# Substitutions in an antibody Fv against an Enterobacteriaceae tail fiber assembly protein

Target, tail fiber assembly protein from Enterobacteriaceae: MVNIKNFTPGNPKTPEQLELANKHRVLFLFSEDGQEWYEAQKQFAADTIKFSYDSDGVIRSISRDVSALWPVNMSVAEVADTTANREWISAAAGGLMVRTL

Starting Fv, with VH and VL each numbered sequentially: VH: QVQLVQSGAEVKKPGSSVKVSCKASGGTFILYGFSWVRQAPGQGLEWMGGIILLLDLVNYAQKFQGRVTITADESTSTAYMELSSLRSEDTAVYYCARTRLYQEYDEEEDDNLRKIWGQGTTVTVSS VL: QSALTQPASVSASPGQSITISCTGTSSDVGGYSTVSWYQQHPGKAPKLLIFDDSKRPSGVSHRFSGSKSGNTASLTISGLQAEDEADYYCASTLGIAREVFGTGTKVTVL

Predicted complex (target, then binder):
């Protein structure tokens, strides 16, 4: 079960990231423990539900495709794709309209 | 059987702290949320805060922010609530409650176990 | 977050039906949240009666039913019995780890 805390915008930290930022105008997010968002995505399983949540525990986005998330000032976690977990996540979404479930 | 067993009653002086424990038996500890709810004499239930173990997420009610700390120890299957800078109005029964939030398999869990409560811990704050 | 509003007390004779209201806002009861109901007898911990607005756990009498419309949730107790004399609380969730309780309703069986 992957749970990566508190992504925030940050400057490129490696020569490769700097080249991407300058050449392709790519923006970067870094987790609280220093993980870069596009690299961090590789940790998530293909057939889980991924969701972003804020510091109050409100779910702000949900997708089976982790690359569909852009977790600015949010954490990202995954759970097994079960009926109970889909219901639990929808209840925790705080008024979010969810189109991908 | 699934149970939540809380630590015993405490008598405290104003300005001190109290730490209440809540030992859970049954189930897989990390799959649950634990919340702390208090009830002053003759008053209603008041949510203080909660912890979601799988997400390492802790939230506090605004009223208690800065005075309450909620933690858990997986190795002992025990949740904790510590309330600091105690006042006479903190005299209450303190409950822990366990909520099933996460289900890893399609097998249905008995829904009478969805939310269970500890027996309560009386904390009396007097000079 | 302010407590959800419930009537302070409700009373009725055995066999009658009562309904307890629980009024919140679009940020809790009326939002994308679920409402639970708890029964508490004197000196006892609360017991779950209703979850997810209207679902009963196994072992809870069919005399208890829950519903929700707009910013108001309702608990109905039909066929009132002496053992139903207790305090009743609604609670609404917001997000994963936050909860707000109602003010509580004392039910008296006459």
């Amino acid at each position: 079960m992957v749970n990566i805390k508190n992504f925030t915008p940050g400057n490129p930290k490696t020569p490769e990231q700097l080249e991407l930022a300058n050449k392709h105008r790519v923006l970067f997010l870094f987790s609280e423990d220093g993980q870069e968002w596009y690299e961090a995505q590789k940790q998530f399983a293909a057939d889980t539900i991924k969701f972003s949540y804020d510091s109050d525990g409100v779910i702000r986005s949900i997708s089976r495709d982790v690359s569909a998330l852009w977790p600015v000032n949010m954490s990202v976690a995954e759970v097994a794709d079960t009926t109970a977990n889909r219901e639990w996540i929808s209840a925790a979404a705080g008024g979010l309209m969810v189109r991908t479930l | 059987q699934v149970q939540l067993v809380q630590s015993g009653a405490e008598v405290k002086k104003p300005g001190s702290s109290v730490k209440v424990s809540c030992k859970a038996s049954g189930g897989t500890f990390i799959l649950y949320g634990f919340s702390w709810v208090r009830q002053a004499p003759g008053q209603g239930l008041e949510w203080m805060g909660g912890i979601i173990l799988l997400l390492d997420l802790v939230n506090y009610a605004q009223k208690f922010q800065g005075r309450v700390t909620i933690t858990a120890d997986e190795s002992t299957s025990t949740a904790y609530m510590e309330l600091s800078s105690l006042r006479s109005e903190d005299t209450a029964v303190y409950y822990c409650a366990r909520t099933r939030l996460y289900q890893e398999y399609d097998e249905e869990e008995d829904d009478n176990l969805r939310k269970i409560w500890g027996q309560g811990t009386t904390v009396t704050v007097s000079s | 977050q302010s407590a959800l509003t419930q009537p302070a007390s409700v009373s009725a004779s055995p066999g009658q039906s009562i309904t307890i209201s629980c009024t919140g806002t679009s940020s809790d009861v009326g939002g994308y949240s679920t409402v639970s109901w708890y029964q508490q007898h004197p000196g006892k911990a609360p017991k779950l009666l209703i979850f997810d607005d209207s679902k009963r756990p196994s072992g809870v009498s069919h005399r208890f039913s829950g519903s929700k419309s707009g910013n108001t949730a309702s608990l109905t107790i039909s066929g009132l019995q002496a053992e139903d004399e207790a305090d009743y609380y609604c609670a609404s969730t917001l997000g994963i780890a936050r909860e707000v309780f109602g003010t509580g309703t004392k039910v008296t069986v006459l």

All structures and changes in binding described here were predicted, not measured.

## Round 1

Substitution of VH leucine 55 to asparagine was disfavored by the calculation. In the parent, this CDR-H2 leucine packed against target Asn3, Phe51 and Tyr53, while its backbone hydrogen-bonded to target Asn3 and Lys5. The variant could not be placed reliably. A polar amide was probably a poor replacement for a hydrocarbon beside those aromatic rings.

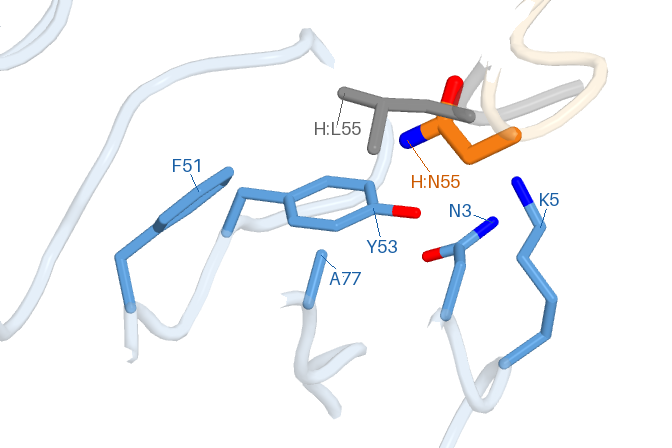
VH leucine 55 (gray) to asparagine (orange), overlaid on the parent's pose, with target Asn3, Lys5, Phe51 and Tyr53 in blue. Only one of the repeated predictions is pictured each time, with dashes for its possible hydrogen bonds; only those that persist from model to model count as bonds in the text.

## Round 2

VH leucine 55 to phenylalanine, combined with VL threonine 34 to isoleucine, underperformed in silico. The first substitution put a rigid ring where leucine had met target Phe51 and Tyr53. The second removed a hydroxyl from a CDR-L1 residue that only grazed target Ala91. The pose was uncertain, and neither change could be singled out.

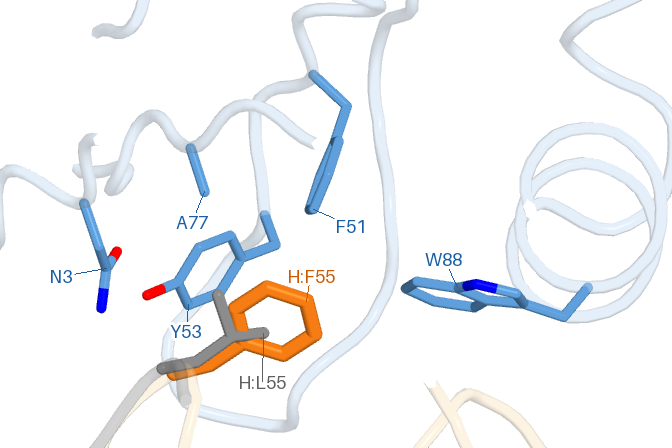
VH leucine 55 to phenylalanine, with target Asn3, Phe51 and Tyr53.

## Round 3

The calculation disfavored VH leucine 101 to isoleucine. This CDR-H3 leucine lay against Trp88 in a target helix, and the variant gave no dependable pose. Isoleucine is the same size but branches at the β-carbon, next to the backbone, which may have restricted the loop's shape.

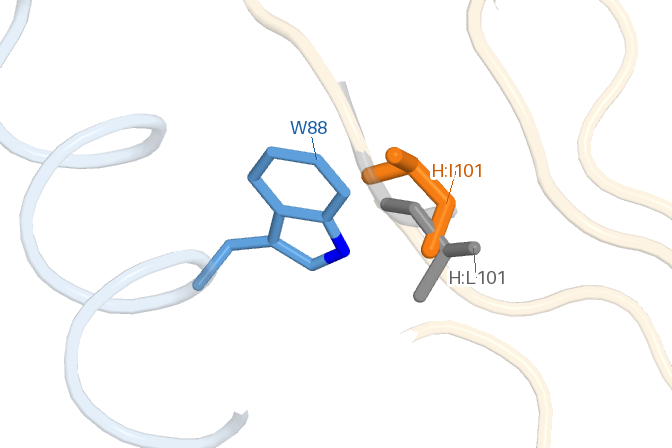
VH leucine 101 to isoleucine, with target Trp88.

## Round 4

VL glycine 95 to aspartate underperformed the parent in silico. The glycine, in CDR-L3, made only marginal contact with target Gly57, Val58 and Ala92, and the variant's placement was uncertain. Aspartate may have added unwelcome bulk and charge near these nonpolar residues and the acidic target Asp56.

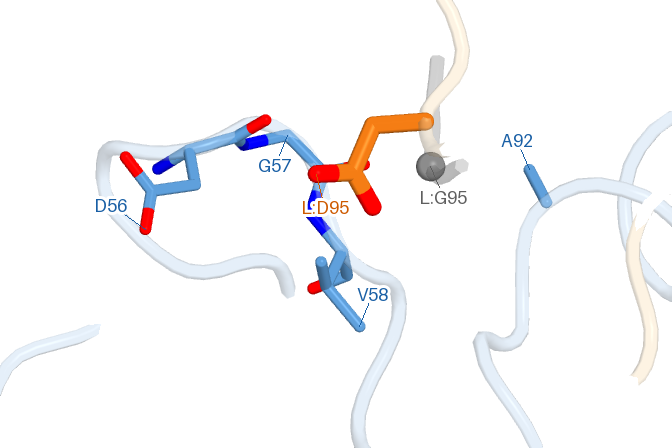
VL glycine 95 to aspartate, overlaid on the parent's pose, with target Asp56, Gly57, Val58 and Ala92.

## Round 5

VL isoleucine 96 to leucine was favored by the calculation and became the parent. The CDR-L3 isoleucine had formed a main-chain hydrogen bond with target Gly57 and packed against target Gly57, Ile59 and Trp88. Leucine kept these contacts and also reached target Ala92. Moving the branch outward apparently gave a better fit to this hydrophobic patch between strand and helix.

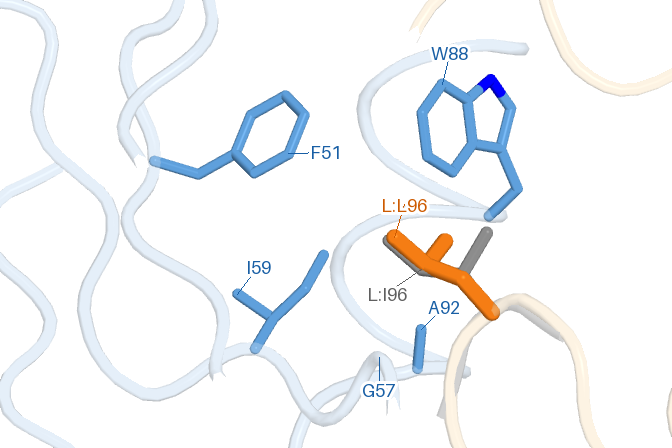
VL isoleucine 96 to leucine, with target Gly57, Ile59, Trp88 and Ala92.

## Round 6

VL arginine 98 to methionine was strongly disfavored by the calculation. The CDR-L3 arginine had formed a salt bridge with Asp56 in a target loop. Methionine is long and flexible but uncharged, so it could not replace that pairing, and no reliable pose emerged.

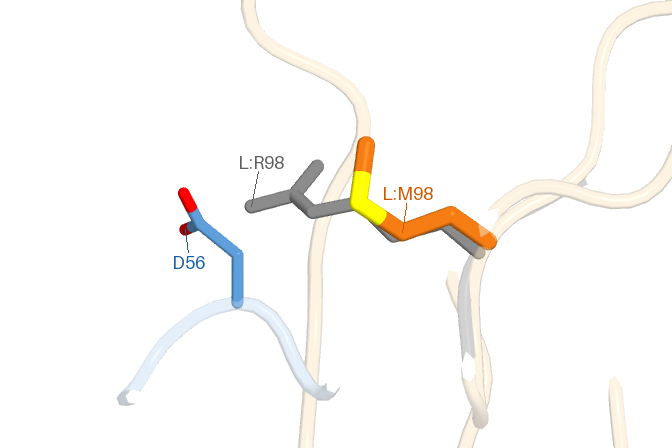
VL arginine 98 to methionine, with target Asp56.

## Round 7

Together, VH leucine 55 to tyrosine and VH tyrosine 105 to glutamine underperformed by a wide margin in silico. Leu55 had been closely engaged with target Asn3, Phe51 and Tyr53, whereas Tyr105 in CDR-H3 only brushed target Thr82. The complex was not modelled with confidence. Crowding at position 55 was a plausible cause, although the two effects were not separated.

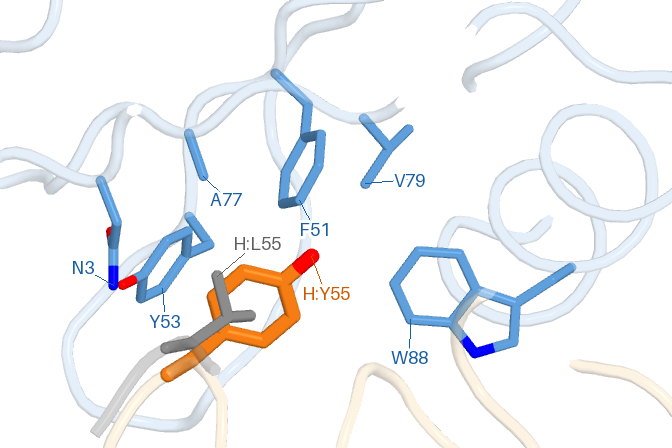
VH leucine 55 to tyrosine, with target Asn3, Phe51 and Tyr53.

## Round 8

VH leucine 55 to phenylalanine, this time alone, was heavily disfavored by the calculation. The variant had no trustworthy pose, so hydrophobicity was evidently not enough at this position. The site beside target Phe51 and Tyr53 seemed to suit the size and shape of leucine better than a flat ring.

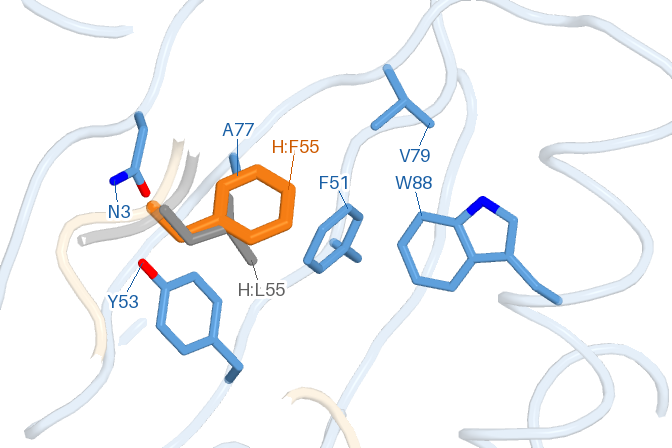
VH leucine 55 to phenylalanine, with target Asn3, Phe51, Tyr53 and Ala77.

## Round 9

VH aspartate 106 to asparagine underperformed in silico. The CDR-H3 aspartate had packed against target Thr82 and hydrogen-bonded to the backbone of target Thr83, whereas asparagine made no persistent contact. VH Gln103 also lost its backbone hydrogen bond to target Thr82, and VL Tyr32 its packing against target Gly95. Because Thr83 lies at the start of a helix, where backbone NH groups are exposed, a carboxylate was probably the better partner.

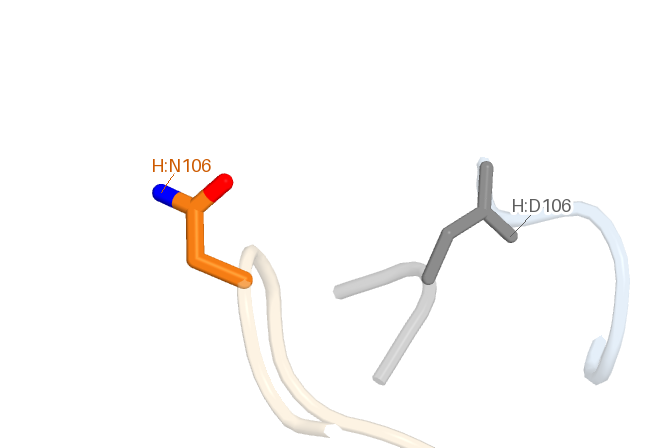
VH aspartate 106 to asparagine, with the parent overlaid on the variant's pose and no target residue near enough to be drawn.

## Round 10

The calculation strongly disfavored VH leucine 55 to threonine. No pose could be assigned with confidence. Shorter and more polar, threonine presumably could not reproduce the packing against target Phe51 and Tyr53. With the earlier variants, this suggested that the site selected for both shape and nonpolar character.

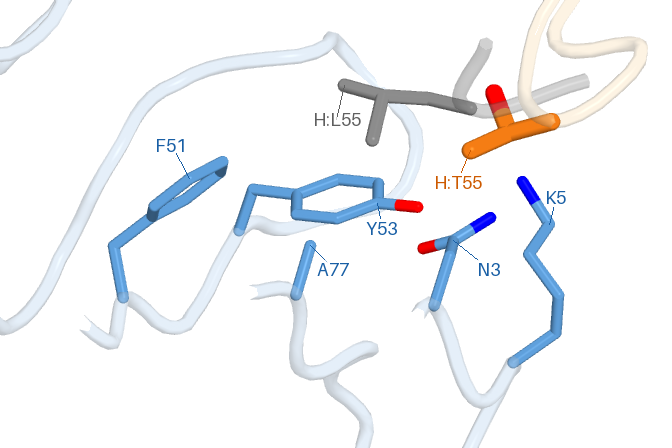
VH leucine 55 to threonine, overlaid on the parent's pose, with target Asn3, Lys5, Phe51 and Tyr53.

## Round 11

VH leucine 101 to serine, together with VH asparagine 112 to threonine, far outperformed the parent in silico, and both were carried forward. Leu101 had packed against target Trp88 and hydrogen-bonded to it through the backbone. Serine scarcely reached that residue, but VH Arg100 and Tyr102 now packed against it. Position 112, also in CDR-H3, had no lasting target contact before or after.

VH Gln103 exchanged its backbone hydrogen bond to target Thr82 for one from its side chain. Packing of VH Leu57 against target Tyr53, and of VL Tyr32 against target Gly95, was lost. A smaller residue at 101 may have let its neighbors settle around the tryptophan, but the gain could not be assigned to either substitution alone.

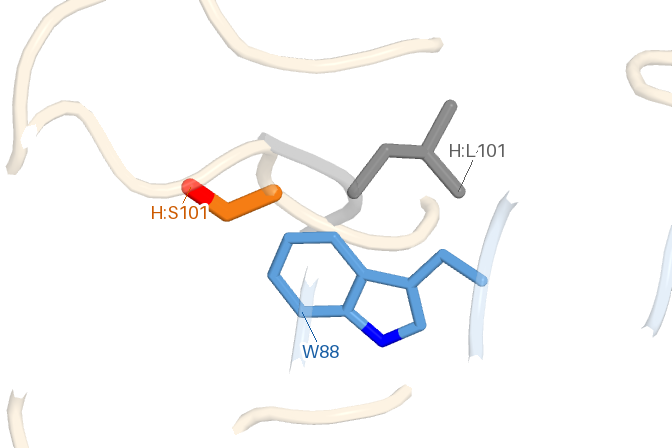
VH leucine 101 to serine, with target Trp88.

## Round 12

VH serine 101 to valine was strongly disfavored by the calculation. Valine restored direct packing against target Trp88, and VH Asp106 gained a hydrogen bond to target Thr83. However, VH Gln103 reverted to bonding target Thr82 through its backbone. VH Asn59 moved its hydrogen bond from the backbone of target Ser55 to that of Asp56, while losing its packing against Asp56.

Added contact with the tryptophan was therefore no guarantee of better predicted binding. As with isoleucine, a β-branched side chain may have constrained the loop unfavorably.

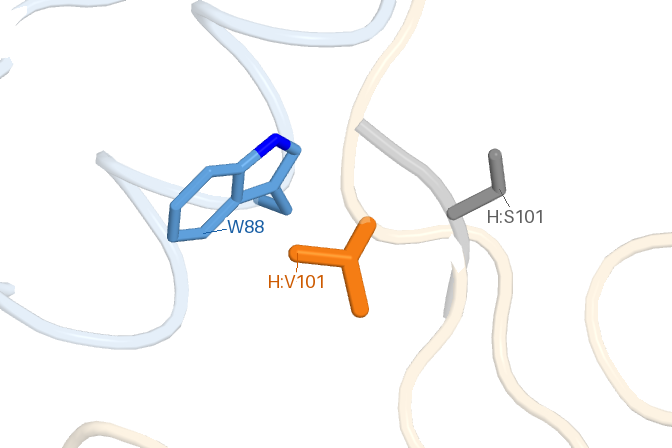
VH serine 101 to valine, with target Trp88.

## Round 13

Pairing VH serine 101 to valine with VH glutamate 109 to proline gave a variant that greatly underperformed in silico. Valine again packed against target Trp88, while proline lost the glutamate's faint contact with target Ala84. VH Asp106 gained a hydrogen bond to target Thr83, and VH Gln103 stopped packing against target Thr82. Valine alone had already carried a large penalty, so proline offered no rescue, though its own effect remained unclear.

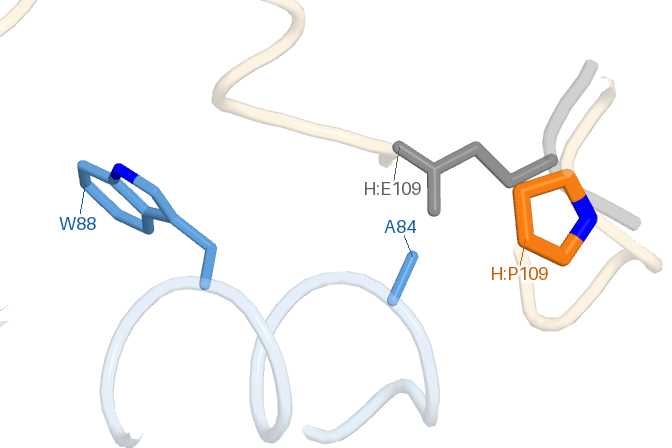
VH glutamate 109 to proline, with target Ala84 and Trp88.

## Round 14

VL glycine 31 to threonine was disfavored by the calculation. This CDR-L1 glycine had shared a main-chain hydrogen bond with target Gly95. Threonine lost the bond and only skimmed target Gly94. The close approach of the two backbones probably depended on glycine's small size or conformational freedom.

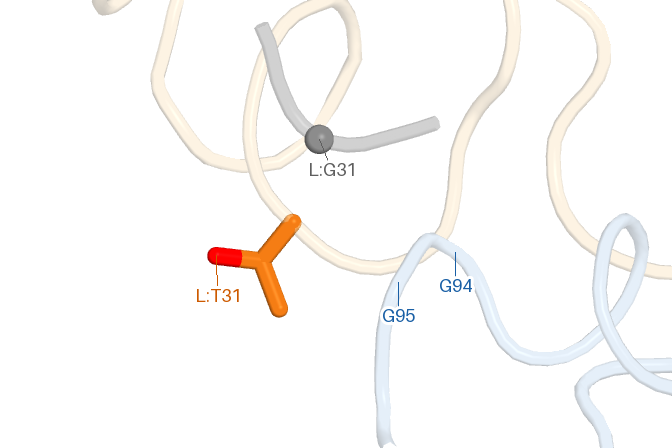
VL glycine 31 to threonine, with target Gly94 and Gly95.

## Round 15

VH glutamate 104 to threonine, with VH arginine 114 to tyrosine, underperformed severely in silico. Both original residues lay in CDR-H3 and touched the target only lightly, at Ala80 and Trp88 respectively. The variant could not be positioned reliably. Such slight contacts did not explain so large a loss, and neither substitution was tested alone.

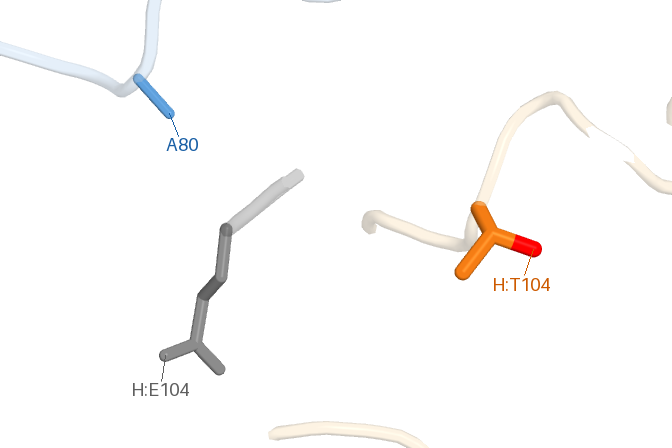
VH glutamate 104 to threonine, overlaid on the parent's pose, with target Ala80.

## Round 16

The calculation heavily disfavored VL arginine 98 to serine. In the parent, arginine both packed against target Asp56 and formed a salt bridge with it, whereas the variant's pose was uncertain. A long nonpolar residue and a short polar one had now both fared poorly, pointing to the positive charge as the likely requirement.

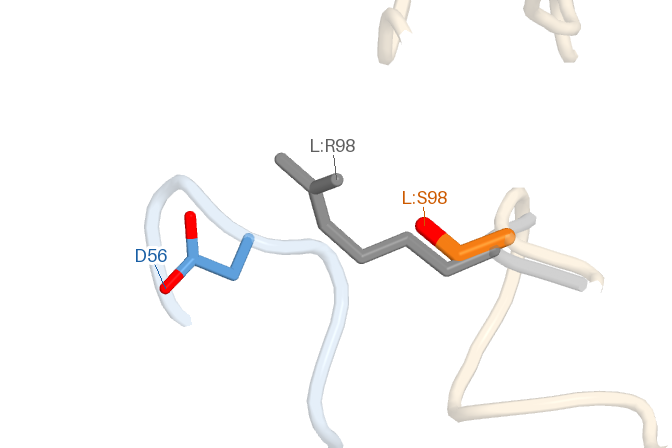
VL arginine 98 to serine, with target Asp56.

## Round 17

VH tyrosine 102 to phenylalanine outperformed the parent in silico and was retained. The CDR-H3 tyrosine had packed against target Val79 and Trp88. Phenylalanine kept both contacts and added packing against target Asn85. The hydroxyl had made no evident hydrogen bond to the target, and its removal may have let the ring sit more snugly on this largely nonpolar surface.

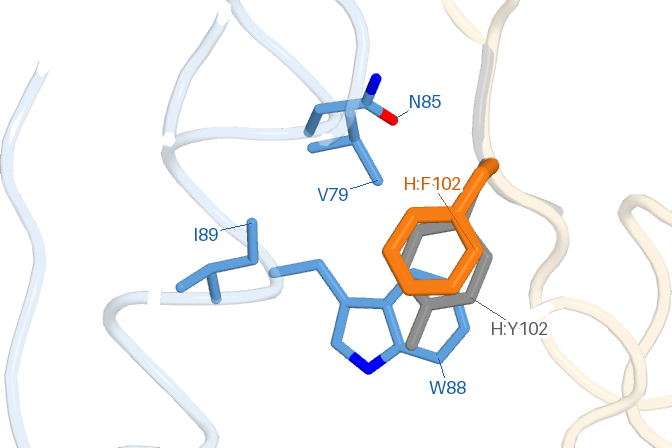
VH tyrosine 102 to phenylalanine, with target Val79, Asn85 and Trp88.

## Final design and preferences of the target

The best design came from round 17. It carried VL Leu96 and VH Ser101, Phe102 and Thr112, had a confidently modelled interface, and far outperformed the starting Fv in silico.

Final Fv: VH: QVQLVQSGAEVKKPGSSVKVSCKASGGTFILYGFSWVRQAPGQGLEWMGGIILLLDLVNYAQKFQGRVTITADESTSTAYMELSSLRSEDTAVYYCARTRSFQEYDEEEDDTLRKIWGQGTTVTVSS VL: QSALTQPASVSASPGQSITISCTGTSSDVGGYSTVSWYQQHPGKAPKLLIFDDSKRPSGVSHRFSGSKSGNTASLTISGLQAEDEADYYCASTLGLAREVFGTGTKVTVL

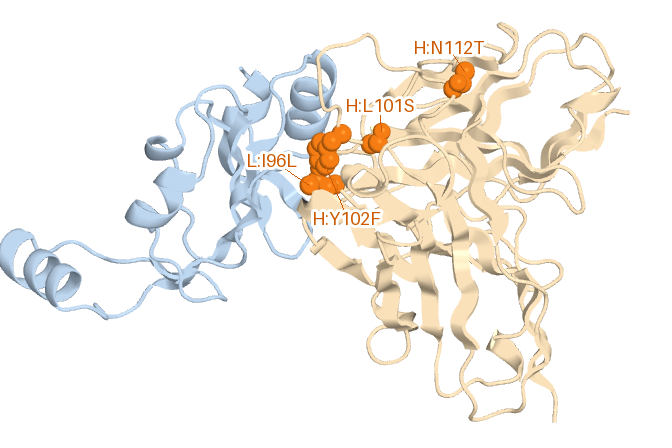
The final complex, with the target in pale blue, the Fv in pale orange and the side chains that differ from the start as orange spheres.

The predictions favored closely fitted nonpolar side chains at the main packing sites. These were leucine at VH 55 against target Phe51 and Tyr53, leucine at VL 96 against target Ile59, Trp88 and Ala92, and phenylalanine at VH 102 against target Val79, Asn85 and Trp88. Serine was preferred at VH 101, where it was introduced alongside VH Thr112, leaving the neighboring VH Arg100 and Phe102 to pack against the tryptophan.

Among polar residues, the calculation favored arginine at VL 98 for the salt bridge with target Asp56, and aspartate at VH 106 for the backbone of target Thr83. VH Gln103 also hydrogen-bonded to target Thr82 and Asn85, although it was never varied.

The predictions argued against aromatic or small polar residues at VH 55, β-branched residues at VH 101, and removal of the charge at VL 98 or VH 106. They also favored keeping the glycines at VL 31 and VL 95, where threonine and aspartate, respectively, underperformed.